The target is a barstar (barnase inhibitor) domain-containing protein from Microbacteriaceae.

Target sequence: MASFDLQTDLGQDPAYRLLANSPVTLFRRADRMASTLEQLRKLRYQVLEFDATTWSQLAAMHDQLAAGFEFPDYYGRNFDALADCLKDVVEHDYGWDPKATGLVVVLDRYDAFVEADPESAQLLLEIMAHTSRGAALLGGRLICLVQSNDREIAIAPIGATVVPWHDAEH

Starting minibinder: SREERKRERNPRVFLLAVRFRHVFLSADLSDDEIDRIAERLFRYLAERVDFEDDEDREDLREYIFKLFDLLR

Co-folded model of the target and the binder:
Amino acid sequence: MASFDLQTDLGQDPAYRLLANSPVTLFRRADRMASTLEQLRKLRYQVLEFDATTWSQLAAMHDQLAAGFEFPDYYGRNFDALADCLKDVVEHDYGWDPKATGLVVVLDRYDAFVEADPESAQLLLEIMAHTSRGAALLGGRLICLVQSNDREIAIAPIGATVVPWHDAEH
Amino acid sequence: SREERKRERNPRVFLLAVRFRHVFLSADLSDDEIDRIAERLFRYLAERVDFEDDEDREDLREYIFKLFDLLR
Repeated sequence: MASFDLQTDLGQDPAYRLLANSPVTLFRRADRMASTLEQLRKLRYQVLEFDATTWSQLAAMHDQLAAGFEFPDYYGRNFDALADCLKDVVEHDYGWDPKATGLVVVLDRYDAFVEADPESAQLLLEIMAHTSRGAALLGGRLICLVQSNDREIAIAPIGATVVPWHDAEH
Repeated sequence: SREERKRERNPRVFLLAVRFRHVFLSADLSDDEIDRIAERLFRYLAERVDFEDDEDREDLREYIFKLFDLLR
């Protein structure tokens, strides 16, 4: 077997195929996302899961993210502070166990957040994608899975890249 | 060990290559420009990867070019 083999990498760990497409991937079917998450957990990925149904109030979003990522008490509760704290997470200062194979961030019912506050919903995904690309430079695997009951969820491209639906969603 | 080094090395190479490939697919670049960038990435990585032999090095080159071809 070759020391570097792309097909082996893409086949051995679902995170490789996910990241090859995008740091942020949309799922509609919760059972399909749960199946992917089960595979990632068996590979010892750390999973942080968030329910976006209450994120019409950004204070609730900031509280939930701070708790899940274990942000320090001085967290400023704004998007600049969020991006800064996520850099610390990528460096394993808190929230991301360095022994984990990678970090999976799950945003459930993101369609509710987009409907309530489309600009904040877009910005959060841009921050997640930026954070994932930063993790990659340090050898870390950070992937963001976004669940939406709305097939027509209005998410703009991140940079020049369309946010893809998972292959199982067709 | 050899297998431990591959476990640490290979994911970092994949992640860097995917990041660069993703950027290139979002740009209006010709096939020749994409190939030149793939070659440049390979040269950068080849100077920093601890290869066991020349076959290992050729495997990396093939890997990068295949990844860049995947969604060209």

All structures and binding outcomes here are computed, and none is an experimental measurement.

Trial 1 makes the binder mutation P11I, and the modelled interaction gets weaker. P11, in helix 1, only grazes target Y16 and R141. A branched side chain may be too bulky there, but the variant has no reliable pose to confirm this.

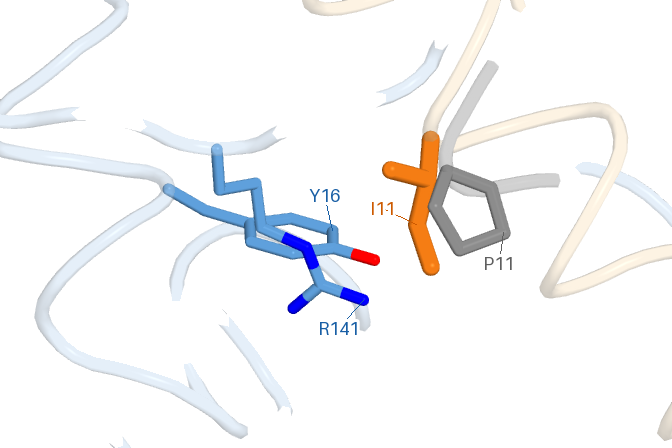
P11I overlaid on the earlier pose near target Y16 and R141, with the old side chain gray, the new one orange and target residues blue. The close-ups each come from a single predicted structure, whose polar contacts are dashed; only those that persist from model to model count as bonds in the text.

Trial 2 combines K6E, P11E and L70W, and comes out behind the starting design in the prediction. The original residues lightly touch the target at S3, at Y16 and R141, and at L10, respectively. With the new pose uncertain, neither the added negative charge nor the large tryptophan can be singled out.

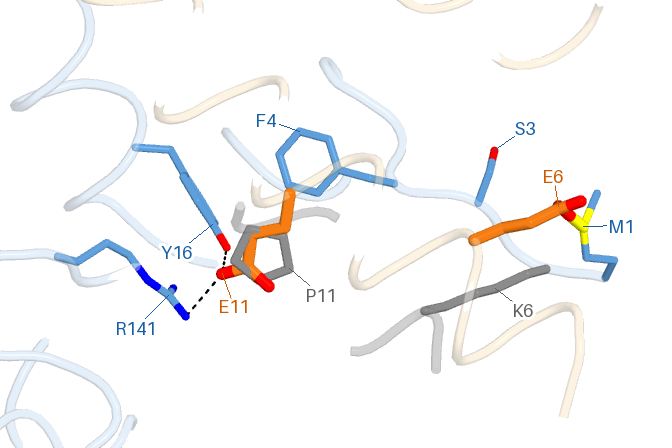
K6E and P11E with target M1, S3, F4, Y16 and R141.

With V18I, V49Q and L71M, trial 3 is predicted to bind more weakly. Binder V18 rests on target A20, while V49 and L71 only brush target F4 and N21. Isoleucine could crowd the A20 contact, though no dependable pose emerges to show it.

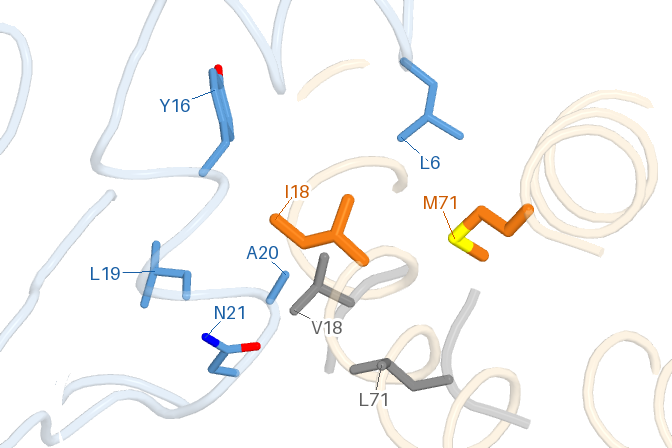
V18I and L71M near target L6, Y16, L19, A20 and N21.

Trial 4 pairs R19E with L71V, and the modelled interaction gets stronger. Binder E19, in helix 1, lies against target R133 and L137 as the arginine did, but puts a negative charge beside R133, plausibly relieving repulsion. V71 gives up a faint contact with target N21, and binder F14 gains packing on target L6. Both mutations enter the running best, their contributions unseparated.

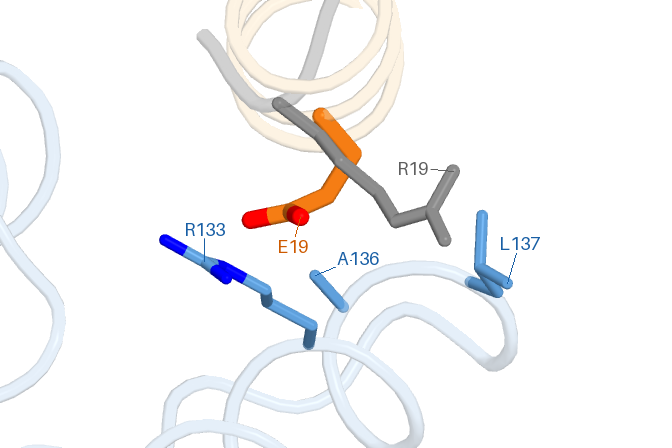
R19E beside target R133, A136 and L137.

In trial 5, L15S falls behind the running best in the prediction. The helix 1 leucine covers target A136, G139, G140 and R141, and serine leaves the pose uncertain. Glycines expose their backbone, and a small polar side chain probably buries too little of that surface.

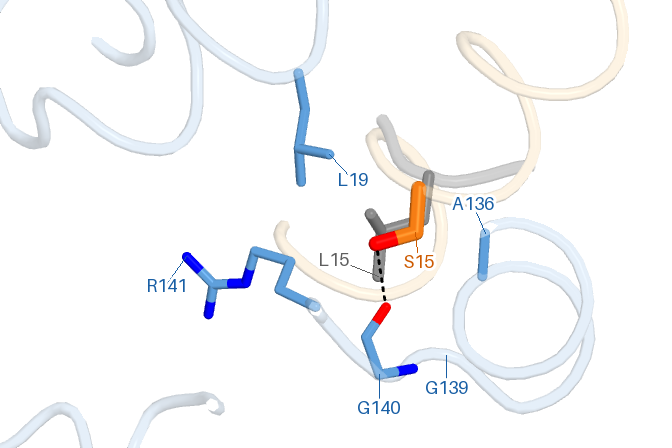
L15S with target L19, A136, G139, G140 and R141.

Trial 6, L60R, is predicted to bind far more weakly. L60, in helix 3, is among the binder residues surrounding target F4. Arginine yields no trustworthy pose, probably because a long, charged side chain suits this hydrophobic pocket poorly.

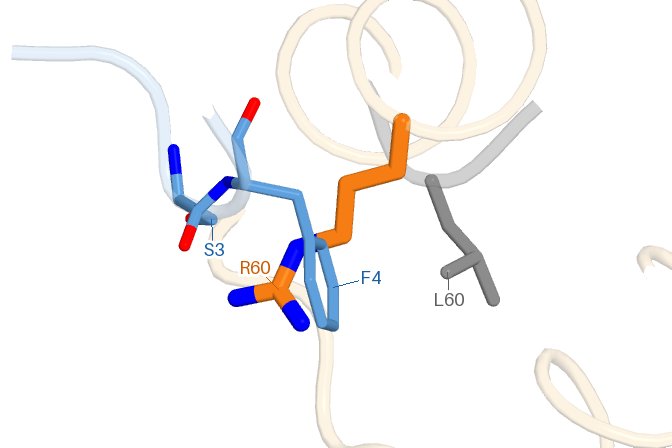
L60R overlaid on the earlier pose beside target S3 and F4.

N10S and P11E come together in trial 7, where the modelled interaction weakens. Binder N10 hydrogen-bonds to the backbone of target S3 and lies against F4, and serine may be too short to do both. The pose is unresolved, however, and P11E, also present in trial 2, could contribute.

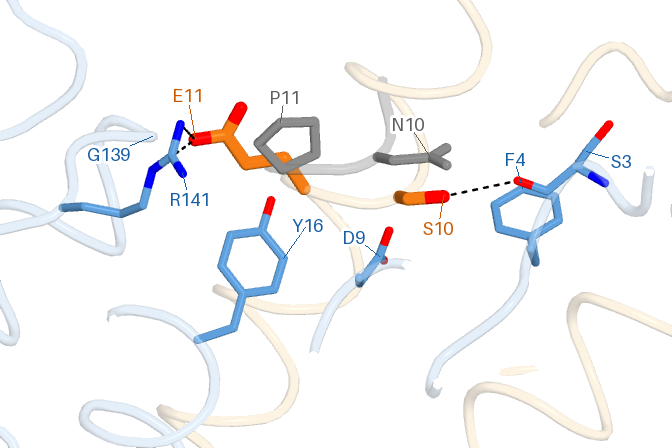
N10S and P11E with target S3, F4, D9, Y16, G139 and R141.

Trial 8 introduces R9K and E19D and comes out behind in the prediction. Binder R9 leans on target F4, and E19 on R133 and L137. Both mutations preserve charge, so shape or reach may matter, but the variant cannot be placed with confidence.

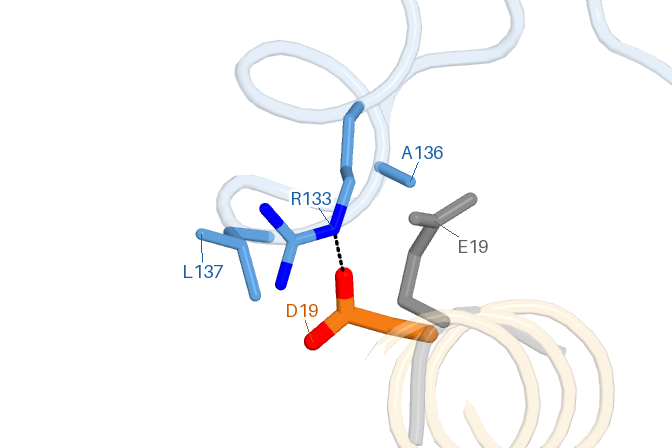
E19D near target R133, A136 and L137.

For L15I with D56L, trial 9 predicts much weaker binding and no settled pose. Isoleucine changes the branching of the side chain covering target A136 and G139 through R141. In helix 3, leucine cannot make the side-chain hydrogen bond that D56 forms with target S3. Either could account for the loss.

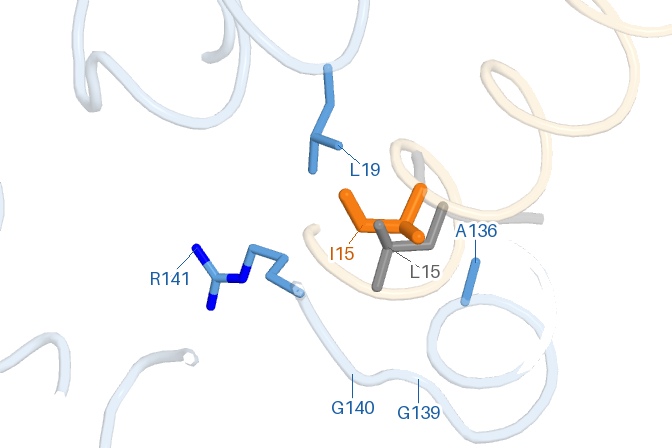
L15I with target L19, A136, G139, G140 and R141.

Trial 10 changes helix 3 with K66F and L67V, and the modelled interaction gets far weaker. Binder L67 sits against target L6, which K66 only skims. Both replacements are hydrophobic, like that leucine, yet no clear pose results, and the old contacts do not explain so large a drop.

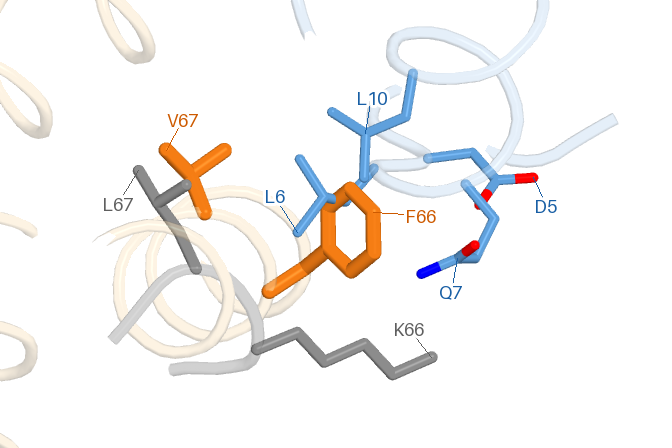
K66F and L67V overlaid on the earlier pose near target D5, L6, Q7 and L10.

Trial 11 brings in K6Q, P11A and D59S, and is predicted to bind far more tightly. Binder Q6 and A11 keep their predecessors' contacts. S59, in helix 3, retains the packing on target A2 and F4 and the hydrogen bond to the S3 backbone, and adds one to the F4 backbone. Binder D53 and D56 gain hydrogen bonds to the backbones of target M1 and S3, and E55 meets target A2, while F14 loses target L6. A small hydroxyl side chain may let the target's N-terminus settle closer, although D59S is not tested alone. All three mutations join the running best.

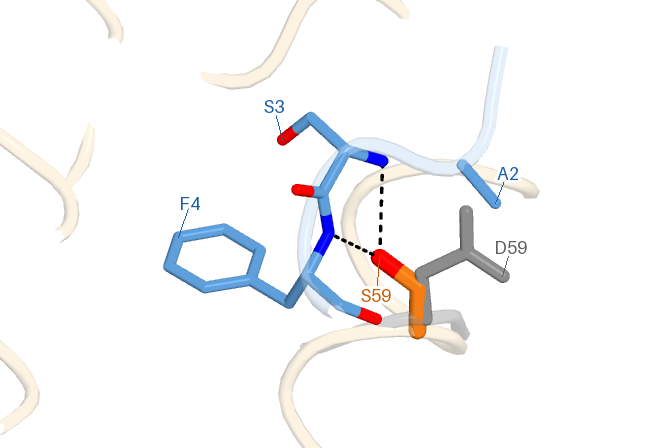
D59S beside target A2, S3 and F4.

With F14V, F51L and E55D, trial 12 comes out far behind in the prediction. Binder F14 spans target Y16, L19 and A20, loop residue F51 touches target F4, and E55 lies along target M1 and A2. Every replacement is smaller, so lost packing is a reasonable guess, though the pose is uncertain.

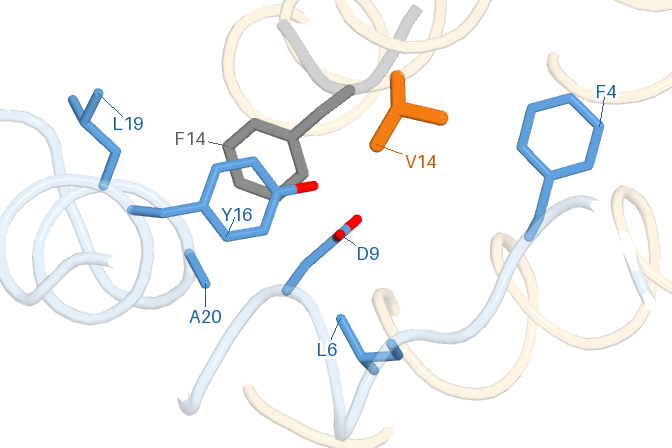
F14V with target F4, L6, D9, Y16, L19 and A20.

Trial 13 tests E19D with D56Y, and predicted binding is much weaker. Binder D19 forms a salt bridge with target R133 and touches L137, so that site stays engaged. Y56 lies across target A2, S3 and F4 but loses the aspartate's hydrogen bonds to S3. Binder Q6 and R9 also lose S3, and F51 loses target F4, although S59 gains packing on S3. This suggests that tyrosine disrupts the polar network, without ruling out a cost from E19D.

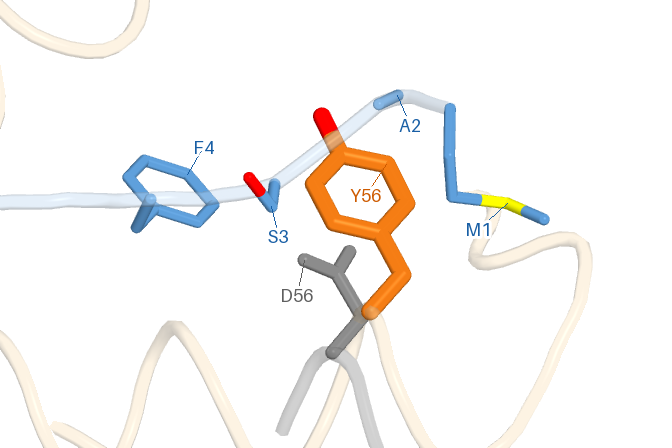
D56Y with target M1, A2, S3 and F4.

After F14M and R21V in trial 14, the modelled interaction is far weaker and the pose unreliable. Flexible methionine replaces the ring on target Y16, L19 and A20, and valine cannot reproduce binder R21's side-chain reach to the A20 backbone. Together with trial 12, this hints that binder position 14 prefers an aromatic ring, though neither trial isolates it.

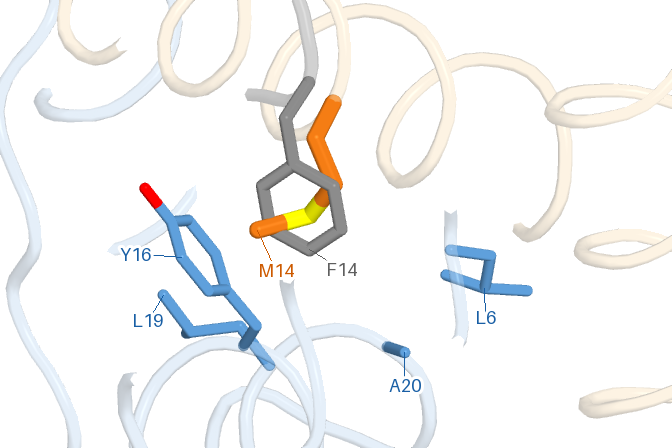
F14M near target L6, Y16, L19 and A20.

Trial 15 makes L67T alone and comes out ahead in the prediction, becoming the running best. Threonine only grazes target L6, where leucine sat firmly. Elsewhere, binder E8 gains a salt bridge to target R141, Q6 a hydrogen bond to the target S3 backbone, and N10 one to target D9. Binder R9, R21 and F51 lose their links to target S3, A20 and F4, respectively. The benefit may come from a small shift in how the binder sits. Since valine is similar in size, trial 10's loss may reflect K66F or valine's lack of a hydroxyl.

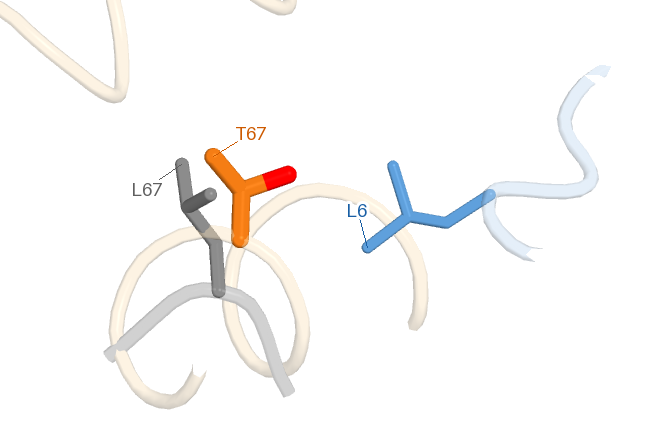
L67T beside target L6.

Trial 16 combines L15S, E19A and I37A, and is predicted to bind more weakly. Binder S15 still touches target A136 and G139 and hydrogen-bonds to the G140 backbone, but loses R141. A19 keeps target A136 and L137 while giving up the salt bridge to R133, and the binder E8 bridge to R141 also disappears. Position 37, in helix 2, has no lasting target contact either way. New contacts with target A2, S3 and F4 apparently do not compensate.

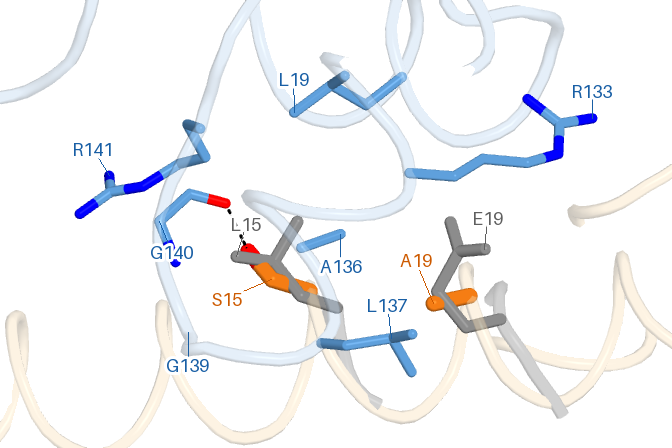
L15S and E19A with target L19, R133, A136, L137, G139, G140 and R141.

The best design overall comes from trial 15 and carries K6Q, P11A, R19E, D59S, L67T and L71V. It comes out far ahead of the start in the prediction, with a confidently modelled interface.

Final sequence: SREERQRERNARVFLLAVEFRHVFLSADLSDDEIDRIAERLFRYLAERVDFEDDEDRESLREYIFKTFDLVR

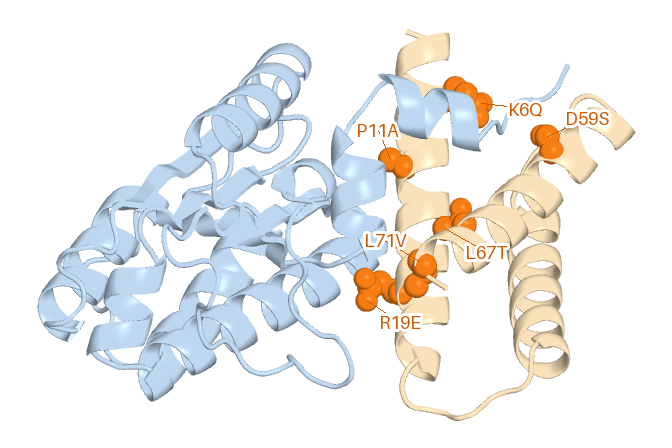
The final complex, with the target pale blue, the binder pale orange and side chains that differ from the start as orange spheres.

The predictions favor a binder that encloses target F4 and hydrogen-bonds along the target's N-terminal backbone. Binder R9, N10, V13, L60 and Y63 surround the ring, and Y63 also hydrogen-bonds to target D9. Polar side chains at binder Q6, N10, D53, D56 and S59 hold target M1, S3 and F4.

Along helix 1, the models favor aromatic F14 against target L6, Y16 and A20, with V18 also on A20, and leucine at position 15 over target A136, G139 and R141. Glutamates at binder positions 8 and 19 complement target R141 and R133. Small residues suit the edges: alanine at binder position 11 and threonine at 67.

The clearest mutations to avoid, each tested alone, are L60R, L15S and P11I. Replacing F14, putting a bulky hydrophobic residue at 56, or shortening E19 also accompanies weaker predicted binding, although that evidence comes only from combined mutations.